Single replacements in a minibinder against an Alkaliphilus putative Se/S carrier protein-like domain

A proline at the end of a strand, preceded by two isoleucines, marked the binding site on the target, a putative Se/S carrier protein-like domain-containing protein from Alkaliphilus. A neighbouring loop and the face of a helix completed the site. All structures and binding effects described here were predicted, and none was measured.

Target sequence: MENSKIYVIVFDSTHSAIAAEKCLKDKKIPNEIIPTPREITASCGLSIRFNIDSLKIIKEALQNGNISINGIYELKKQGNEKLVDKLI

Starting binder, 89 residues: NNNLELDKSFSKEYMKRFLRQLALFMIRKELIEEGIEEKPSEKEIRRAAKKAKKKAERVAKNFFSKKHLKLLKKAIKSGKKEMIKEANQ

Structure prediction before any mutation:
């Protein structure tokens, strides 16, 4: 039922994506670089997938580093539908 | 047919574009880690691309097959050449 939920940080520049990835790695926050989902309009084709348990820590880390993002999104599949929810 | 799957099913064309962007990301990341944010030299680009190639396996193992690792390594080589061409202008 539920292994279709993912959480992604989306960017509008490659520089912002690099800064965010470094920030999360330095803080040892699990993350993965993935292709930006096609359902999300963004200038950068790279996004960072993360576990929802890290959302609060990620939000704080990005704010403290003044790292610009497009947003943070939840993507899920219910039956044949793909649903996109912008969390930030 | 243009559906992005939430799992690992990507079109070939989409994957090639992603891998090209990822290659440039990895090269620029190495340059930034060396303190080189503007106008990198050809020597610096070559060194950064070599380091990016060594690190490519870790990125690729999380989402990709050996075929995608091969494509990523080729994309890094192409990205290196492109960045050197721009640096020489």
């Amino acid at each position: 039922m539920e292994n279709s939920k993912i959480y992604v940080i989306v960017f509008d520049s490659t520089h912002s994506a690099i800064a965010a990835e470094k920030c999360l790695k330095d803080k040892k926050i699990p993350n993965e670089i993935i292709p930006t989902p096609r359902e999300i309009t963004a200038s950068c084709g790279l996004s960072i997938r993360f576990n929802i348990d890290s959302l609060k820590i990620i939000k704080e880390a990005l704010q403290n580093g003044n790292i610009s993002i497009n947003g943070i999104y939840e993507l899920k599949k219910q039956g044949n539908e793909k649903l996109v929810d912008k969390l930030i | 047919n243009n559906n992005l799957e939430l799992d690992k099913s990507f079109s070939k064309e989409y994957m090639k574009r992603f891998l090209r962007q990822l290659a440039l990301f990895m090269i620029r990341k190495e340059l930034i880690e060396e303190g080189i944010e503007e106008k990198p030299s050809e020597k610096e680009i070559r060194r950064a691309a070599k380091k990016a190639k060594k690190k490519a396996e870790r990125v690729a193992k999380n989402f990709f097959s050996k075929k995608h690792l091969k494509l990523l390594k080729k994309a890094i080589k192409s990205g290196k050449k492109e960045m050197i061409k721009e640096a020489n202008q």

The starting binder presented mainly its first helix to the target, with further contacts from its N-terminal loop and second helix. Each variant was made from, and compared with, the best design then available, called the parent. Replacements always refer to the binder.

F18K replaced a phenylalanine in the binder's first helix that packed against target I34, P35 and L46. The variant was predicted to be a far weaker binder than the parent. No reliable complex was obtained, probably because a flexible, charged lysine was poorly suited to covering this nonpolar patch.

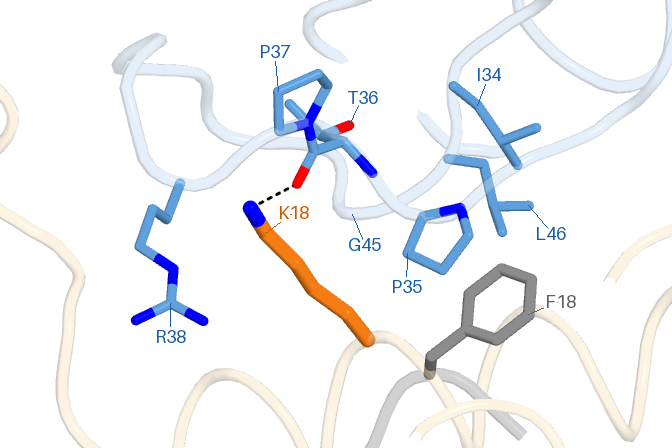
F18K near target I34, P35 and L46, with the old side chain in gray, the new one in orange and target residues in blue, as in all close-ups. Throughout, dashed lines are the polar contacts of just the one model drawn; the text counts only contacts that most of the models share.

K29E reversed the charge of a first-helix lysine that lay against target I18 and formed a salt bridge with target E21. The replacement appeared to hurt predicted binding severely. The variant could not be placed with confidence. A glutamate here would have exchanged attraction to target E21 for repulsion, a plausible cause.

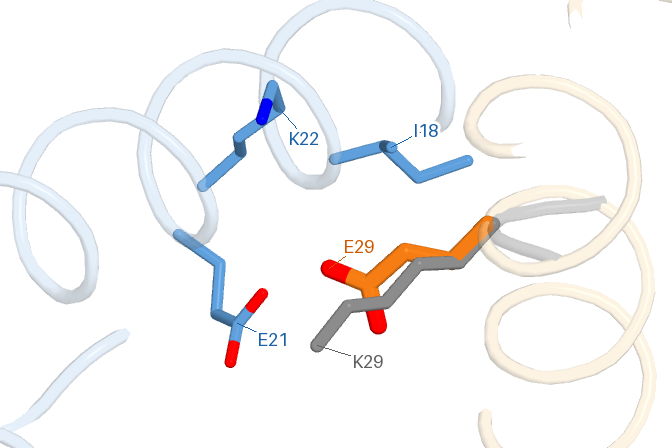
K29E laid onto the parent's pose, with target I18, E21 and K22.

F18Q put a neutral amide in place of the ring resting on target I34, P35 and L46. It rendered the modelled binder much less adherent to the target, and no dependable pose emerged. Since glutamine is uncharged, the charge of lysine was unlikely to be the whole explanation for F18K; both variants lacked the broad nonpolar ring.

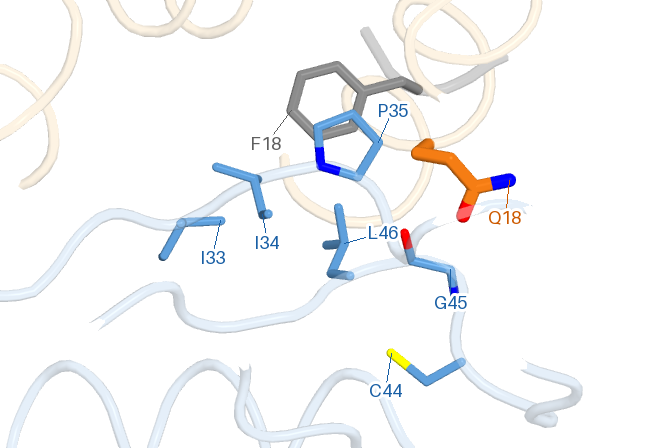
F18Q with target I33, I34, P35 and L46.

L4A shortened a leucine in the binder's N-terminal loop that only grazed target K82. The variant was expected to bind about as strongly as the parent. The pose shifted and the alanine made no persistent contact, suggesting that the leucine had contributed little. The starting design remained the parent.

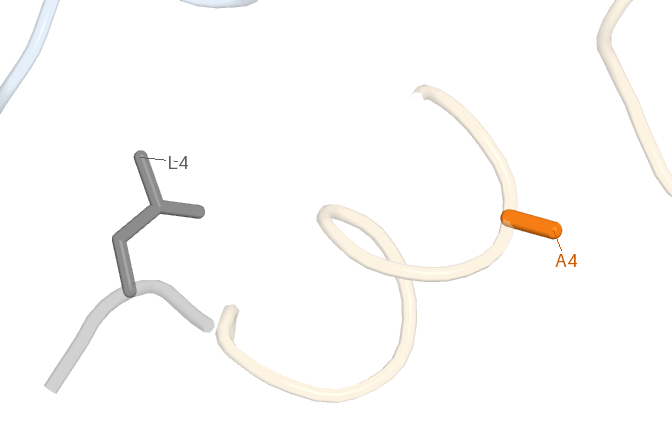
L4A with the parent laid onto the new pose and no target residue close enough to be drawn.

F63Y added a hydroxyl to a phenylalanine in the binder's second helix that packed against target E32 and I34. Predicted binding stayed essentially level, and the replacement was not kept. The tyrosine still touched target E32 and formed a hydrogen bond to the backbone of target I33, but no longer packed on target I34. The gain and the loss may have offset each other.

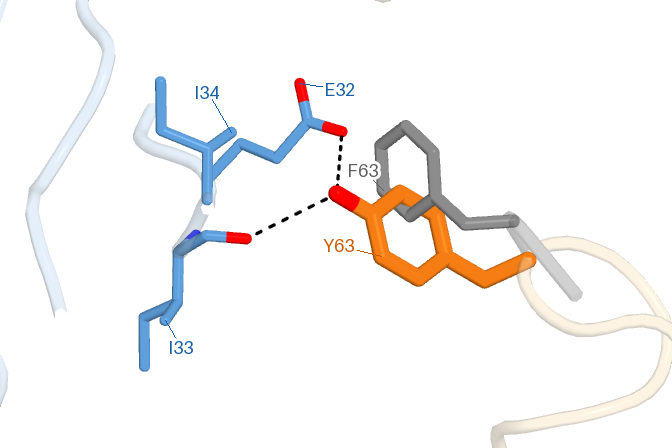
F63Y with the parent laid onto the new pose, beside target E32, I33 and I34.

Q21D changed a first-helix glutamine that hydrogen-bonded to the backbone of target G45 and lay against target L46. The variant was predicted to be a far stronger binder and became the parent. The aspartate preserved the bond to target G45 while packing against target T14 and C44. Elsewhere, binder R17 gained a hydrogen bond to the backbone of target A42, binder R28 reached target H15, and binder V59 met target I33. A carboxylate is a good acceptor for backbone NH groups, and the shorter side chain may have let both helices seat more closely.

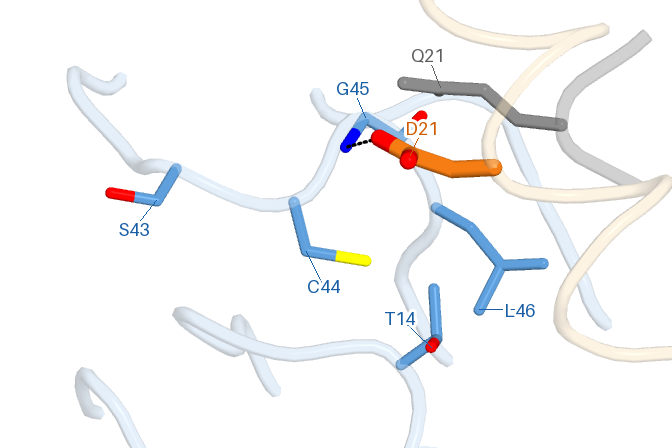
Q21D with target T14, C44, G45 and L46.

L6D introduced an acid at a loop leucine that, in the new parent, packed against target L75 and K82. This appeared to hurt predicted binding. The aspartate found no stable partner despite the nearby lysine, and the pose shifted. Binder F63 gained target E32 but lost target P35, while binder D21 left target C44 and binder V59 left target I33. The leucine may have helped to steady the binder's orientation through nonpolar contact.

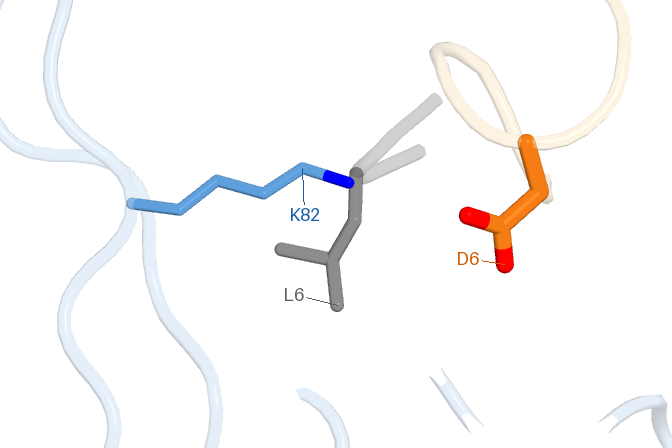
L6D with the parent laid onto the new pose, near target K82.

F25D replaced a first-helix ring that contacted target A17, I18, E21, I33 and L46. It left the modelled binder far less able to hold the target, with no credible pose. The likely cause was the loss of packing across the target's helix and strands, compounded by a negative charge in a largely nonpolar hollow beside target E21.

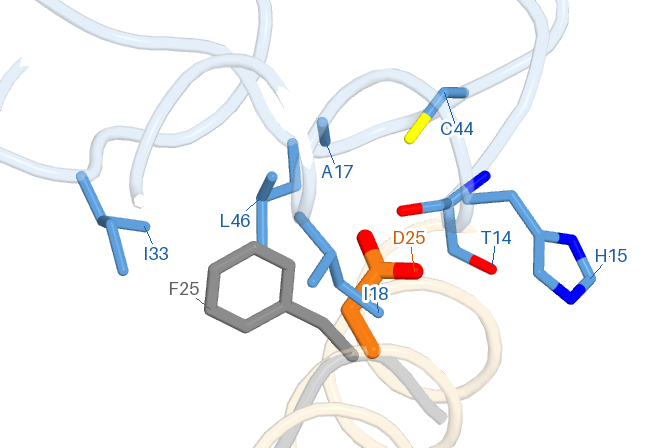
F25D laid onto the parent's pose, with target A17, I18, I33 and L46.

R17Q altered a first-helix arginine that hydrogen-bonded to the backbone of target A42 and rested on target G45. The variant was computed to bind about as strongly as the parent and was not retained. Glutamine kept the contact with target G45 but not the hydrogen bond. That bond, although it had appeared with Q21D, was therefore unlikely to account for much of the earlier gain.

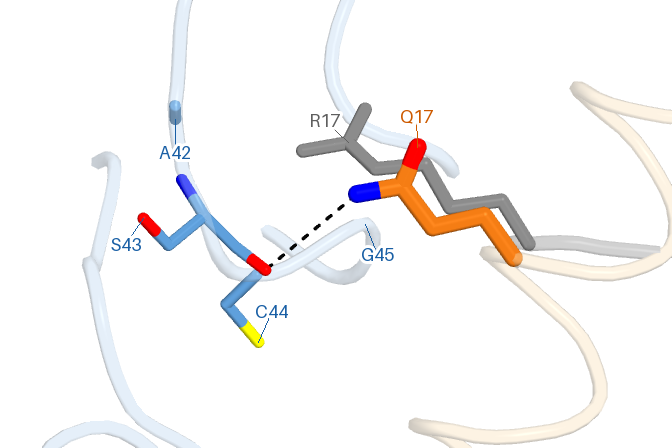
R17Q with target A42, S43, C44 and G45.

F18L substituted a smaller hydrophobic side chain for the ring on target I34, P35 and L46. Predicted binding fell steeply. Leucine reached only target P35. Binder I32 gained target K22 and binder F63 gained target L46, but binder Y14 lost its packing on target P35 and binder V59 lost target I33. Hydrophobicity alone seemed insufficient, presumably because leucine could not span the patch as the flat ring had.

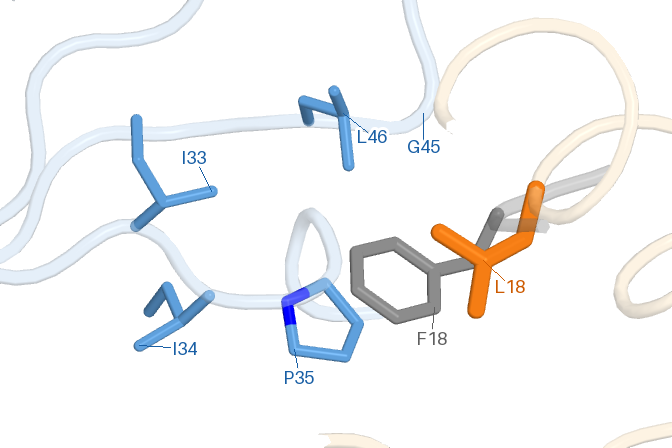
F18L with target I33, I34, P35 and L46.

F25I placed a branched aliphatic residue where the ring met target A17, I18, E21, I33 and L46. The variant was predicted to be a much weaker binder than the parent, and its position on the target was unresolved. Together with F25D, this suggested that the hollow called for the size and shape of the ring as well as its nonpolar character.

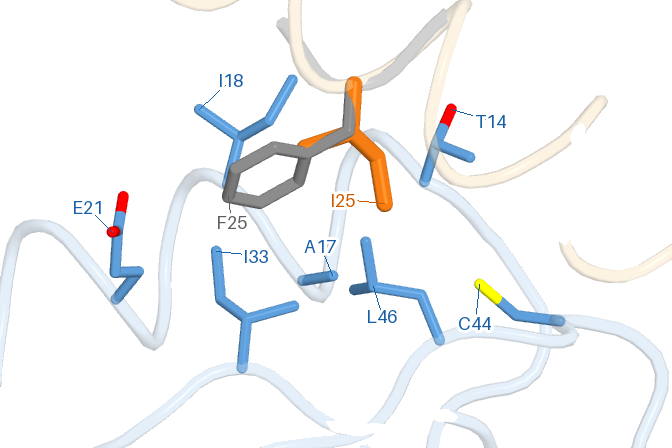
F25I laid onto the parent's pose, with target A17, I18, E21, I33 and L46.

F18Q was then examined in the parent carrying Q21D, again replacing the ring on target I34, P35 and L46. It appeared very damaging to predicted binding, and once more gave no reliable complex. The improved fit around binder D21 apparently could not compensate for leaving this patch without nonpolar cover.

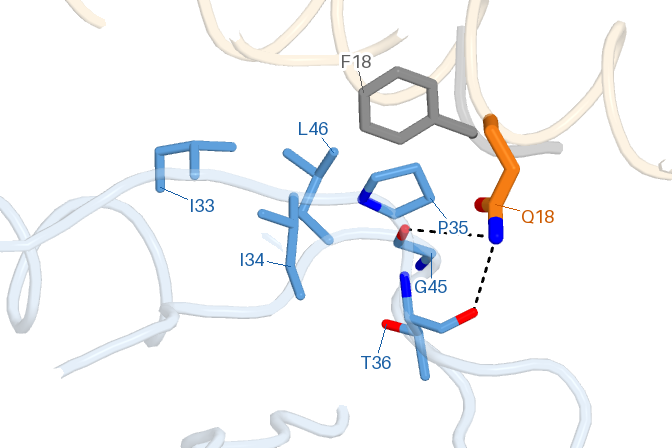
F18Q in the Q21D background, with target I33, I34, P35 and L46.

Y14E replaced a first-helix tyrosine that packed against target P35, T36 and R38 and hydrogen-bonded to the backbone of target T36. It made the modelled binder adhere more tightly, and Q21D+Y14E became the parent. The glutamate lay along target R38 and formed a salt bridge with it, while binder F10 regained the contact with target P35 seen in the starting design. Charge pairing probably suited this edge of the site better than a ring, particularly with another residue covering the proline.

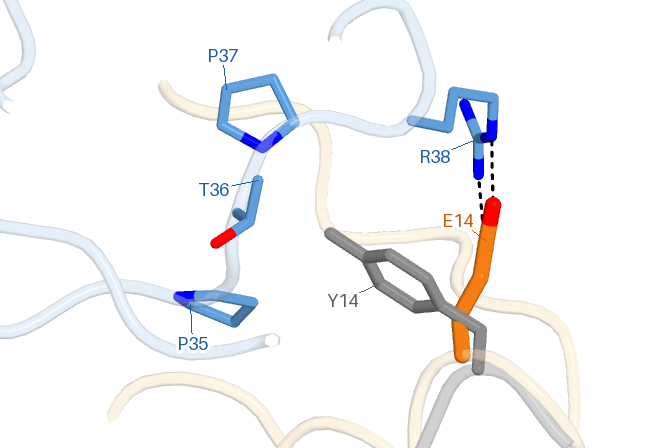
Y14E with target P35, T36, P37 and R38.

L4Y enlarged the loop leucine, which had no lasting target contact in this parent. The variant was expected to bind about as strongly as the parent and was set aside. The tyrosine packed against target I6, K76 and K77. These added contacts brought no evident benefit, perhaps because they were exposed and required a flexible terminus to become ordered.

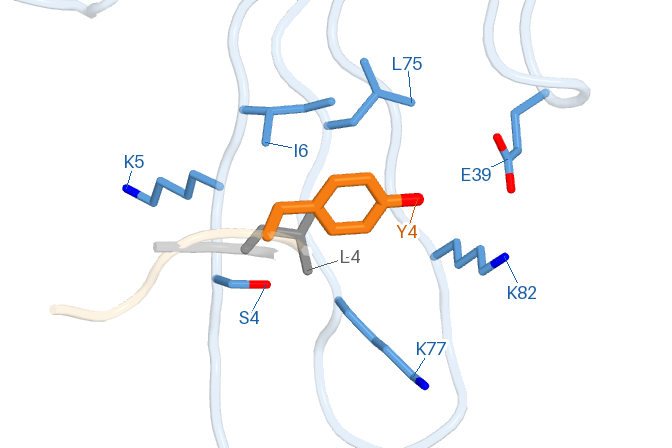
L4Y with target I6, L75, K77 and K82.

F18I put isoleucine in place of the ring, which now contacted target I33, I34, P35 and L46. Predicted binding went down. Like leucine, isoleucine touched only target P35, and binder V59 again lost target I33, consistent with incomplete filling of the patch. The decline was milder than for F18L, but the parents differed, so the two side chains could not be ranked directly.

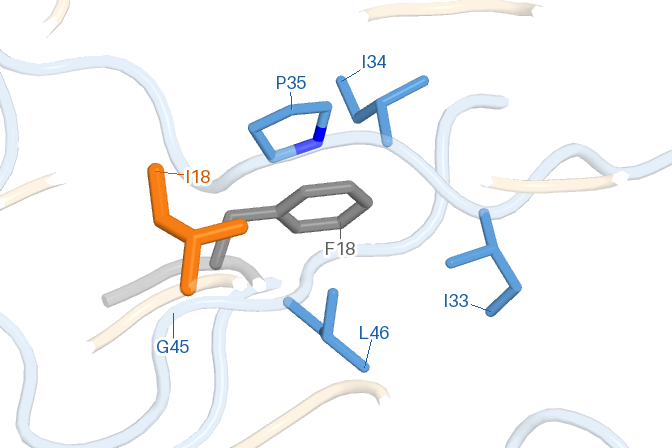
F18I with target I33, I34, P35 and L46.

D21F exchanged the aspartate that packed on target T14 and C44, and bonded to the backbone of target G45, for an aromatic residue. The variant was predicted to be a far weaker binder than the parent. The ring lay against target C44, G45 and L46 without the hydrogen bond. Binder R28 lost its hydrogen bond to target T14 and its contact with target H15, and binder V59 lost target I33. New packing by binder L6, F25 and F63 did not compensate. The order of aspartate, then glutamine, then probably phenylalanine suggested a preference for a compact hydrogen-bond acceptor.

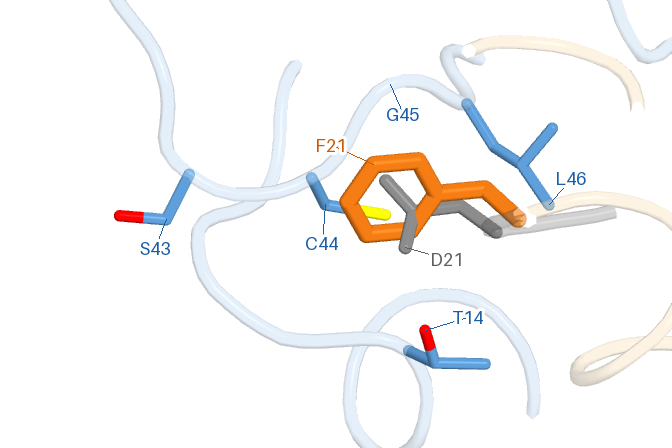
D21F with target T14, C44, G45 and L46.

V59E introduced a charge at a second-helix valine that packed against target I33. This appeared to hurt predicted binding greatly. The glutamate made no consistent contact and the pose moved. Binder D21 traded target T14 for target L46, binder F25 picked up target T14, and binder R28 lost both target T14 and H15. A longer, charged side chain was probably hard to accommodate against the isoleucine, and so displaced the binder.

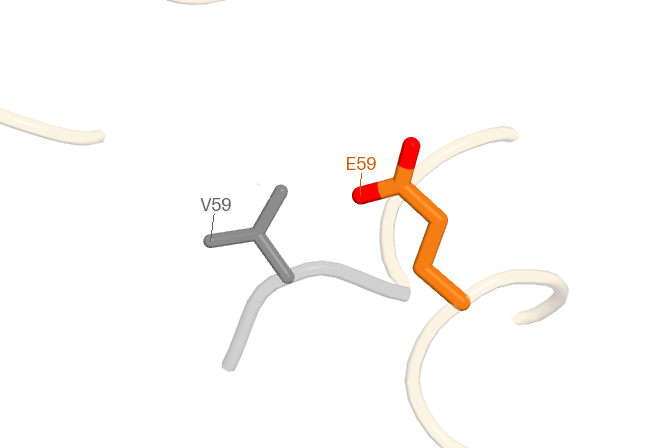
V59E with the parent laid onto the new pose and no target residue close enough to be drawn.

L4F placed a phenylalanine at the loop position where leucine made no sustained contact. It left the modelled binder neither more nor less adherent to any clear degree, and was not kept. The ring touched target S4, I6, L75, K76, K77 and K82. As with tyrosine, extra peripheral contact did not translate into a predicted gain, in keeping with a position that tolerated small and large residues alike.

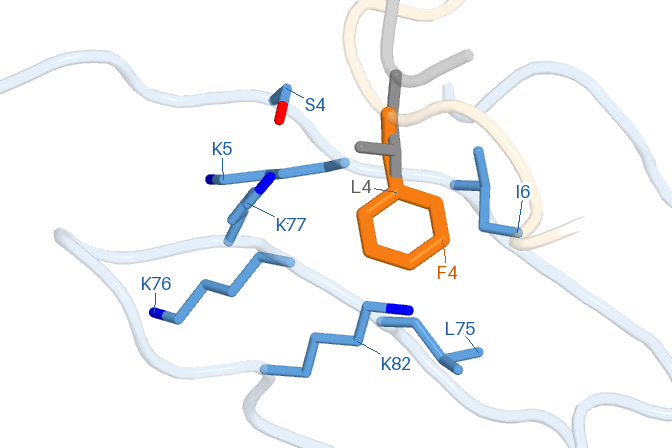
L4F with target S4, I6, L75, K76, K77 and K82.

F63I replaced the second-helix ring, which in this parent packed against target I33, I34 and P35. The variant was computed to bind much less strongly than the parent. Isoleucine retained only target I33. Binder F64 came into contact with target P35, but binder R28 lost target H15 and binder V59 lost target I33. Since tyrosine had been tolerated in the starting design, a broad aromatic face against the strand seemed to be the important feature.

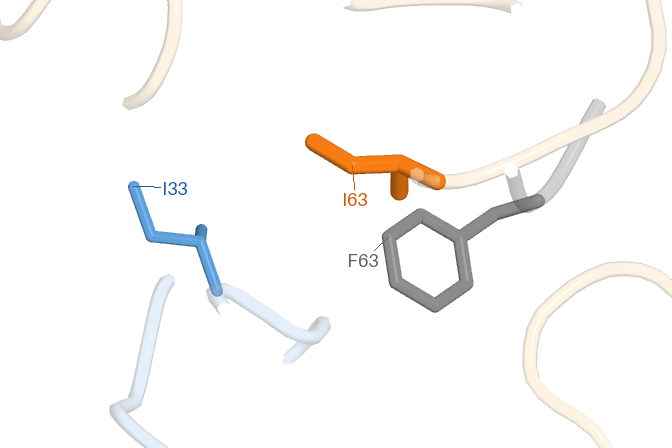
F63I beside target I33.

The best design overall was Q21D+Y14E, which had a confidently modelled interface and was predicted to bind far more strongly than the starting binder.

Final binder: NNNLELDKSFSKEEMKRFLRDLALFMIRKELIEEGIEEKPSEKEIRRAAKKAKKKAERVAKNFFSKKHLKLLKKAIKSGKKEMIKEANQ

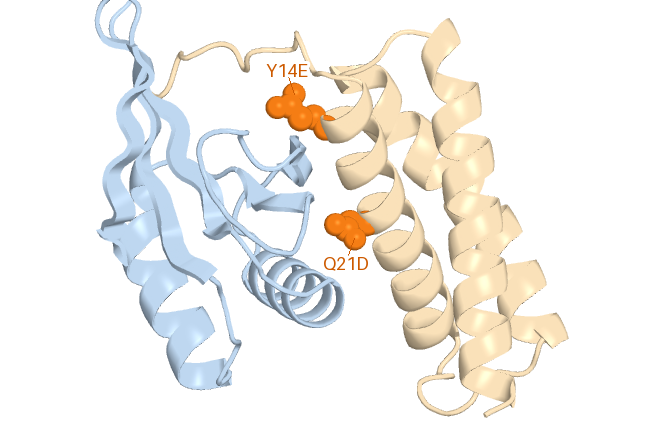
The final complex, with the target in pale blue, the binder in pale orange and the side chains that differ from the start as orange spheres.

The predictions favored an aromatic core over the target's nonpolar surface: binder F18 across target I33, I34, P35 and L46, binder F25 between target A17, I18, I33 and L46, and phenylalanine or tyrosine at binder position 63 along the strand. Every aliphatic or polar substitute tried for these rings lowered predicted binding. Beside them, the small nonpolar binder V59 suited target I33, and its contact was lost in many of the weaker variants.

Around this core, the predictions favored polar residues matched to their surroundings: a short acceptor, binder D21, at the backbone of target G45; an acid, binder E14, against target R38; and a base, binder K29, against target E21. Leucine was preferred to aspartate at binder position 6, whereas the replacements tried at binder positions 4 and 17 made little difference. The changes to avoid were removal of the core rings, a bulky ring at binder position 21, and acids at binder positions 6, 25, 29 and 59.